# Substitutions in a minibinder against a DUF2249 protein

The target was a DUF2249 domain-containing protein from Aquificota.

Target sequence: MVINQVGSFNHMYVMLSQEGILPSARGYRRIYILLEGSAKYMLGQKFGISQSPCVFGVEEGDIFALIPVDRASILEISLGKDEECEGETIDLRFVEHGARHPLVMKKFSELKKGEGFYIINDHDPLPLYFQMSFAFPKKVGWRYVEVKEDFWKIGIKKLKE

Starting binder: QEEEEEEENQKQLKSLVKRYKRARRKEEEEEDEEAEEEEERAVEELLKFAMYLLGLNYPDYYQ

Predicted structure:
Amino acid sequence: MVINQVGSFNHMYVMLSQEGILPSARGYRRIYILLEGSAKYMLGQKFGISQSPCVFGVEEGDIFALIPVDRASILEISLGKDEECEGETIDLRFVEHGARHPLVMKKFSELKKGEGFYIINDHDPLPLYFQMSFAFPKKVGWRYVEVKEDFWKIGIKKLKE
Amino acid sequence: QEEEEEEENQKQLKSLVKRYKRARRKEEEEEDEEAEEEEERAVEELLKFAMYLLGLNYPDYYQ
């Protein structure tokens, strides 16, 4: 994803993206403005397609994604900042499929507010996010750190106790 | 009446987005302080209106 930083206004961080927004749930409010093009969106439990110009408000702990139908230009306004998690990395590719979700769920349940860890999976682990979010409403921070073939690295953080 | 307000809001959003796009192109072409300042003003106005549409107050954050 290509992001050009525009600036910071009253403790806000403004970035321009000319690619989509991968699914993420953060511990701060975000605003997205679709400046050009059209895109499919996911906002919490809502799904749809929007045409530019369009504004999305994203609450703390809600997942948001924006996937261009063709080309899109998107302004991201973050009303907060990600803090780097100093946590372990769990490579799920060495874990039997049936044990992956229970392992991550247990690890997450043991976290305190602000703590986190990383996982590496061989495919998109997004279904795990929804399982976690159902079990721990509004508490699951989720972001894609690096994505490549057979390598999906996700940052997971506990947003609330 | 509600439809008229939504239509007017959409027109304003389109106008502010166009202003931002114009300012962005100018900043990329000229790369000077005035162009950067105009882009920042355009972003700020767009952001203020976006917050209005969302029912949010313009936020104050600790630095």

All structures and binding outcomes here were computed, and none was measured.

## The first helix and the C-terminal loop

Upon L13→F + R24→N + Y61→G + Y62→L in the binder, the complex was predicted to form less readily. The larger F13 added target I33 and C54 to its contacts, but G61, lacking a side chain, lost target M12 and L79. Binder A50 also left target I33 and V55, so lost hydrophobic packing may have outweighed the gain. The starting binder remained the template, the best design so far.

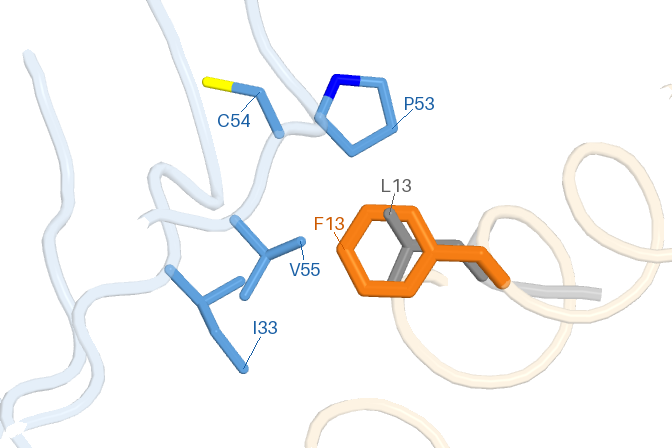
Binder L13→F beside target I33, P53, C54 and V55, with the old side chain gray, the new one orange and target residues blue. Only one of the repeated predictions is pictured each time, with dashes for its possible hydrogen bonds; only those that persist from model to model count as bonds in the text.

The E27→I + L56→I variant gained predicted affinity and became the template. I27 made no lasting contact, and I56 met target R29 as leucine had. The binder shifted, however, bringing its Y20 against target Y13 and L75 and its L13 against target C54, which may explain the gain.

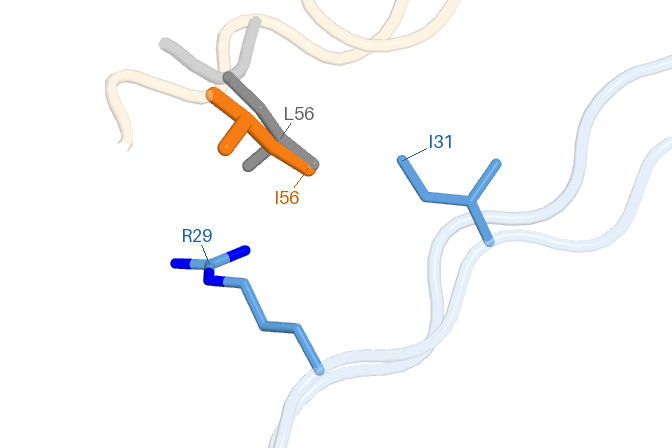
Binder L56→I beside target R29 and I31.

The binder bearing A50→K + Y61→W was modelled to engage the target less tightly than the template. W61 traded target V6 and G7 for R29 and I31, while K50 put a charge beside target I31 and V55, probably a poor match. In the shifted pose, binder L54 lost both of those nonpolar partners.

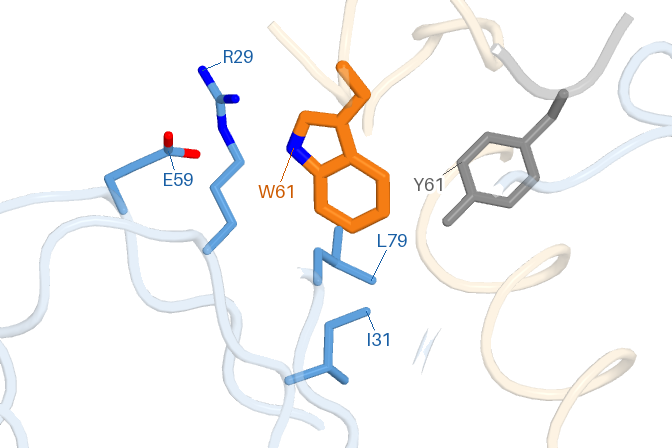
Binder Y61→W near target R29, I31 and L79, with the old binder laid onto the new pose.

## The second helix and its surroundings

Adding E8→R + Y52→M made little difference to predicted binding, and neither was kept. Neither position held a steady target contact before or after.

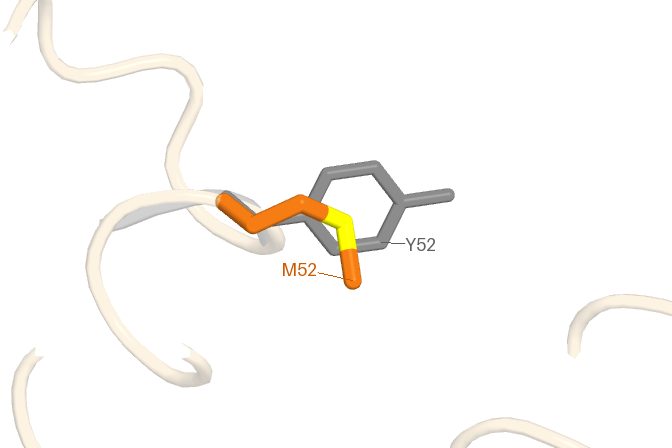
Binder Y52→M, with no target residue near enough to draw.

The binder was modified through E45→F + K48→L, and its computed affinity fell sharply. K48 had touched target V6 and hydrogen-bonded to the backbone of target N4. Leucine's side chain cannot make that bond and met target F9 instead, while F45 found no partner. The pose shifted, and binder K21 lost its salt bridge to target E36.

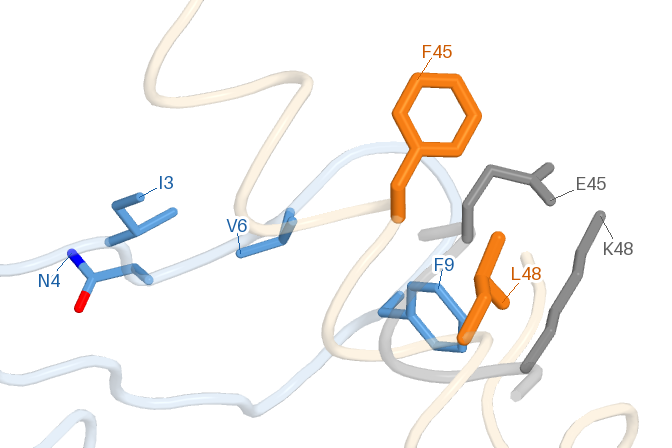
Binder K48→L + E45→F with target N4, V6 and F9.

With L46→F + A50→V, predicted binding worsened greatly. F46 reached beyond target I33 to L35 and L75, and V50 kept target I31 and V55, but binder Q10 lost its hydrogen bond to the backbone of target P53. The added bulk may have fitted poorly against the target's strands.

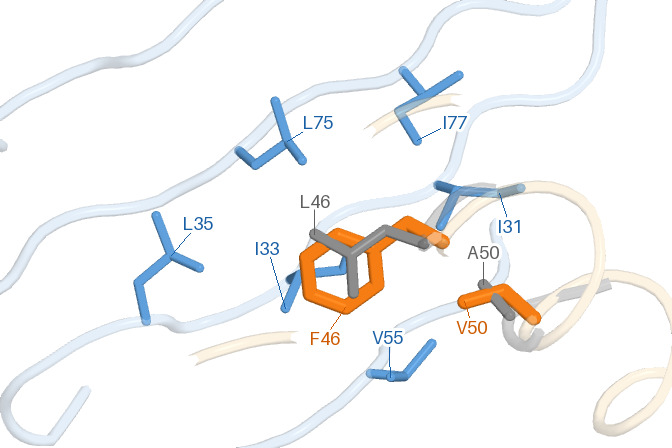
Binder L46→F + A50→V against target I31, I33, L35, V55 and L75.

Upon Q10→Y + K21→I + E44→F + L46→Y, the complex was expected to form far less readily. This candidate could not be placed reliably, leaving its contacts unknown. It gave up the polar side chains that had bonded to target P53 and E36, one possible cause.

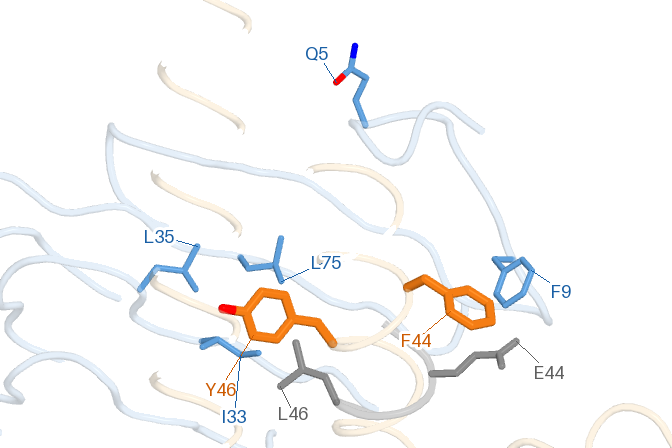
Binder L46→Y + E44→F with target F9, I33, L35 and L75.

The E28→D + I56→V variant roughly kept its predicted affinity and was not adopted. D28 gave up only a faint touch on target Y13. The shorter V56 lost target R29, but binder Y58 picked that residue up, perhaps compensating.

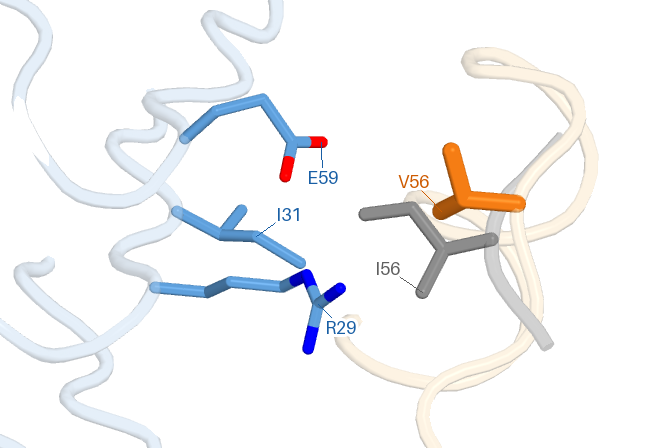
Binder I56→V near target R29, I31 and E59.

The binder bearing E31→P + E44→R + L47→A + P59→K was predicted to engage the target more tightly, and it became the template. R44 left target F9, and A47 kept target F9 and I77 while losing V6 and L79. Meanwhile, binder E39 gained a hydrogen bond to target H11, and binder L46 reached target L75. A smaller residue at 47 may have let the helix settle differently, though no substitution was isolated. P31 and K59 stayed clear of the target.

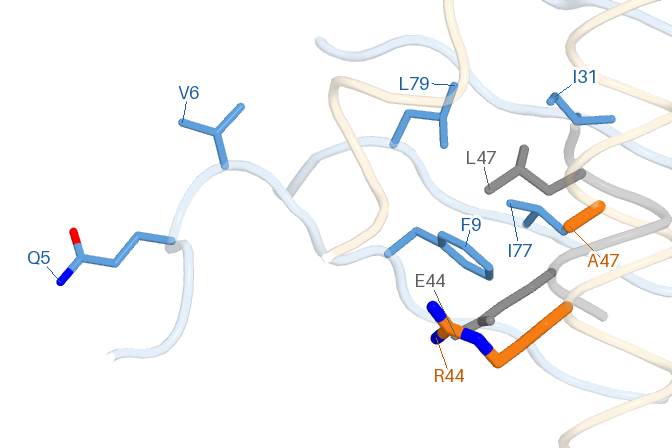
Binder L47→A + E44→R with target V6, F9, I77 and L79.

## The helical face over the target's strands

Adding K21→M + V43→T + M51→F + Y61→F made predicted binding weaker. M21 gained target Y13, and F51 gained target I31 and L79. However, the more polar T43 lost target L75, and F61 lost the backbone hydrogen bond to target S8. That bond had not involved tyrosine's hydroxyl, suggesting that the loop had moved.

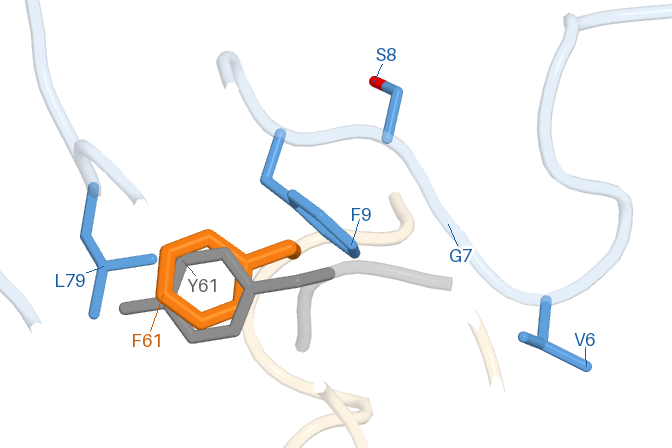
Binder Y61→F beside target S8, F9 and L79.

When the binder was modified through Y20→H + M51→F, its computed affinity fell. Y20 had rested against target Y13, L35 and L75, whereas the smaller, more polar histidine only grazed target L16 and L35. F51 exchanged target F9 for M12, I31 and L79 in a shifted pose, which apparently did not make up the loss.

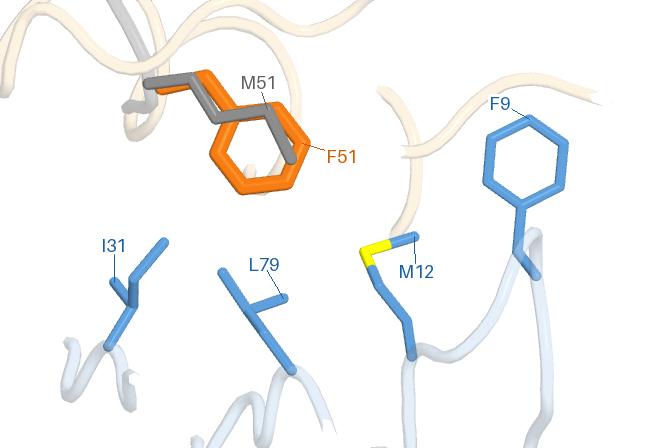
Binder M51→F among target F9, M12, I31 and L79.

For E40→P + V43→E + A50→K + M51→R, the predicted consequence was much worse binding. The binder moved to another surface, where its E43 hydrogen-bonded to target H101 and H123 and its R51 paired with target D124. Charges on the formerly nonpolar face probably disfavored the original site, and proline may have distorted the helix.

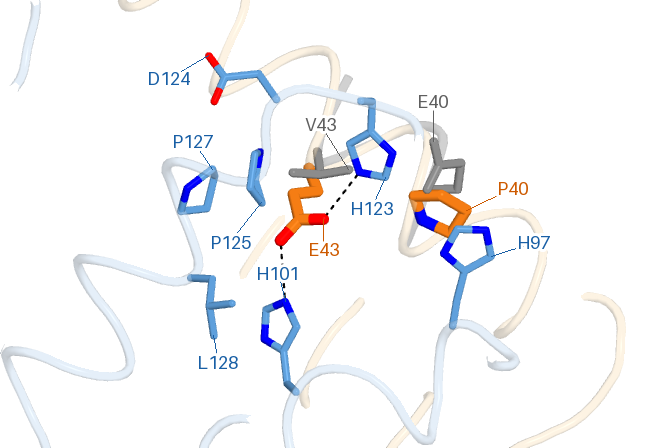
Binder V43→E + E40→P near target H97, H101, H123 and P127, with the old binder laid onto the new pose.

Upon E39→D + L46→V, the modelled complex formed about as readily, and the template stayed unchanged. D39 lost the hydrogen bond to target H11, and V46 kept target I33 but lost L75. Neither lost contact therefore seemed essential.

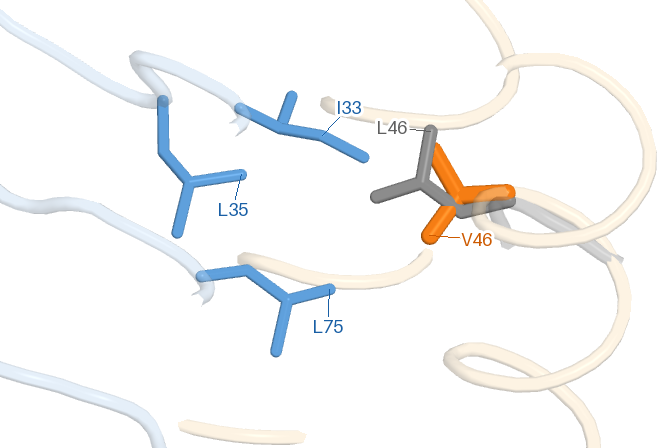
Binder L46→V beside target I33, L35 and L75.

The L13→Y + V17→Y + Y20→I + V43→Y variant lost much of its predicted affinity and had no dependable placement. Binder L13 and V17 had covered target P53, V55 and L35, and binder V43 had met target H11 and L75. Tyrosines may have been too large there, while I20 removed the ring that had lain against target Y13.

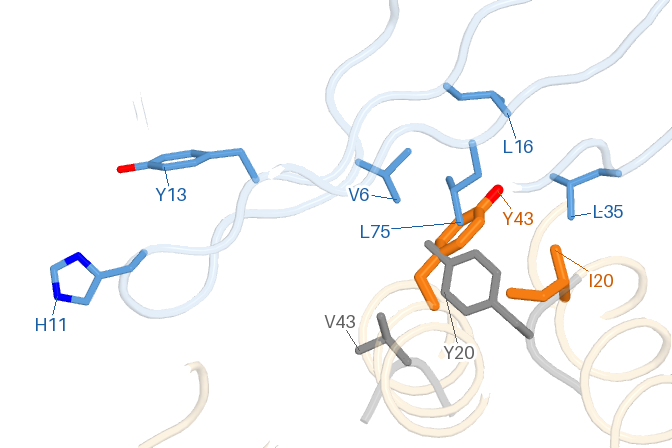
Binder V43→Y + Y20→I with target H11, Y13, L35 and L75.

## The second helix where it meets the loop

The binder bearing M51→R + L53→F was predicted to engage the target far less tightly than the template. M51 had contacted target F9, and L53 had only brushed target V55. A charge at 51 was a plausible liability, but the pose was too uncertain for contacts to explain the result.

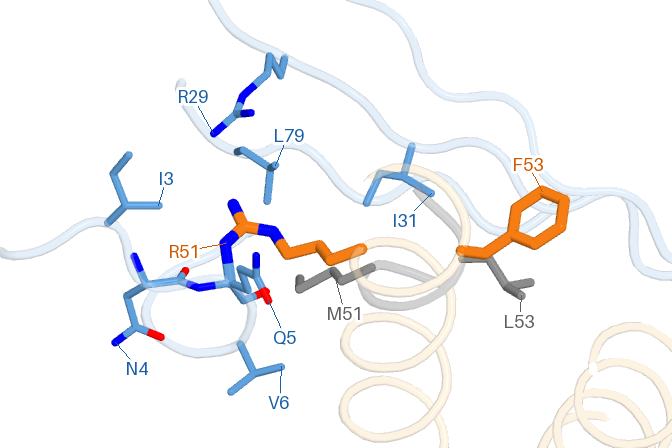
Binder M51→R + L53→F with target V6, R29, I31 and L79.

Adding V17→T + R24→E + A47→S + Y61→M made computed binding much weaker. T17 kept valine's partners, but E24 lost target Y13, S47 lost target F9 and scarcely reached I77, and M61 exchanged target S8 and L79 for Q5 and F9. The pose shifted, possibly because the new hydroxyls suited the nonpolar surface poorly.

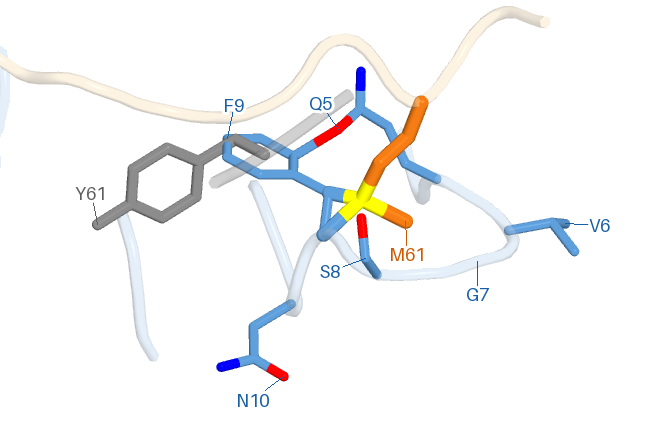
Binder Y61→M near target Q5, S8 and F9, with the old binder laid onto the new pose.

The template was modified through M51→L + L54→Y, and predicted affinity fell steeply. Y54 retained target I31, V55, F56 and G57 and added a hydrogen bond to the G57 backbone, while L51 swapped target F9 for L79. The binder shifted and lost contacts with target L35, Y13 and H11, suggesting that a local gain came at a cost farther away.

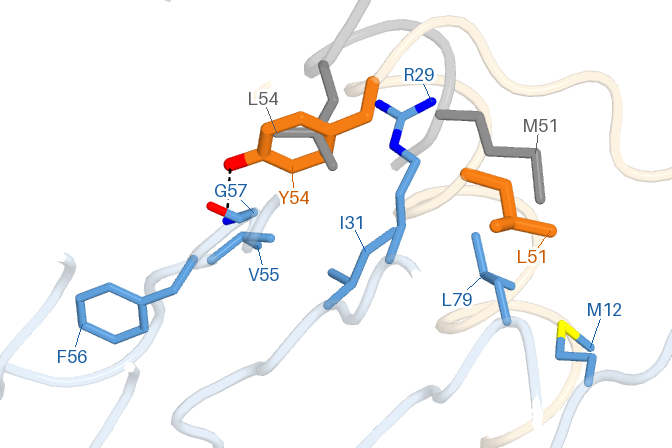
Binder L54→Y + M51→L against target I31, V55, F56, G57 and L79.

With A47→I + Q63→Y, predicted binding held about level, and the candidate was not kept. I47 added target H11, and Y63 newly met target F9 and hydrogen-bonded to H11. Binder E39 and Y61 lost their hydrogen bonds to target H11 and S8, perhaps cancelling those gains.

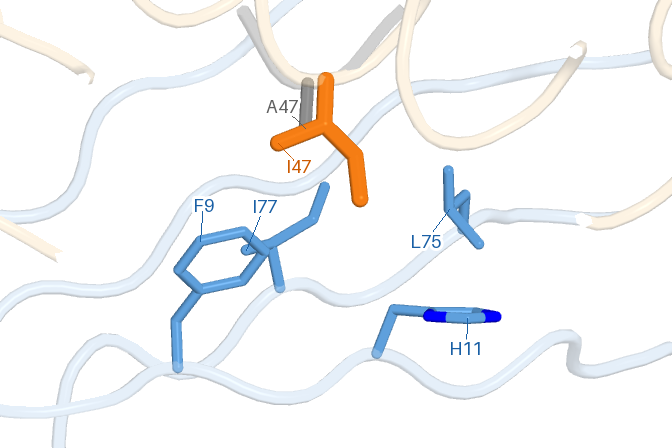
Binder A47→I beside target F9, H11, L75 and I77.

## The whole interface

The best design carried E27→I + E31→P + E44→R + L47→A + L56→I + P59→K. It was predicted to bind far better than the starting binder, with a confidently modelled interface.

Final binder: QEEEEEEENQKQLKSLVKRYKRARRKIEEEPDEEAEEEEERAVRELAKFAMYLLGINYKDYYQ

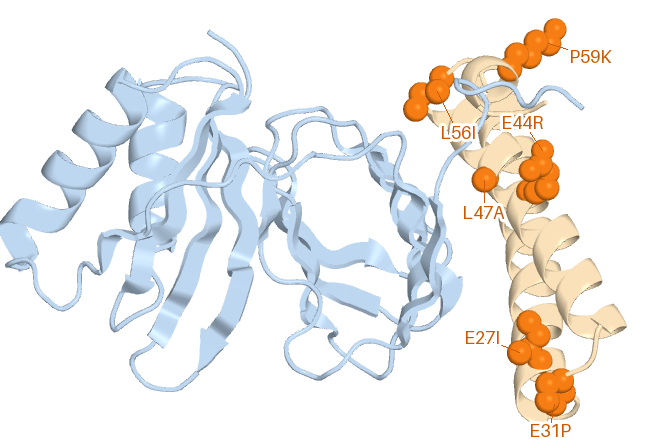
The final complex, with the target pale blue, the binder pale orange and side chains that differ from the start as orange spheres.

The predictions favored two helices presenting a mostly nonpolar face to the target's strands. On the first, aliphatic binder L13 and V17 covered target P53, V55 and L35, and aromatic binder Y20 met target Y13, L35 and L75. On the second, binder V43, L46, A47, A50 and L54 supplied small or medium hydrophobic side chains, with valine tolerated at 46 and isoleucine at 47. Flexible binder M51 lay against target F9. In the binder's loop, I56 met target R29, I31 and L79, and Y61 met target S8 and L79.

The predictions disfavored aromatic rings at binder positions 13, 17, 43, 46 and 54, anything larger than alanine at 50, and new polar or charged groups on the nonpolar face. Every candidate that replaced binder Y20, M51 or Y61 also fared worse. Because substitutions always came together, these preferences are inferences. Overall, the predictions favored preserving the fit of both helices over enlarging a side chain to gain local contacts.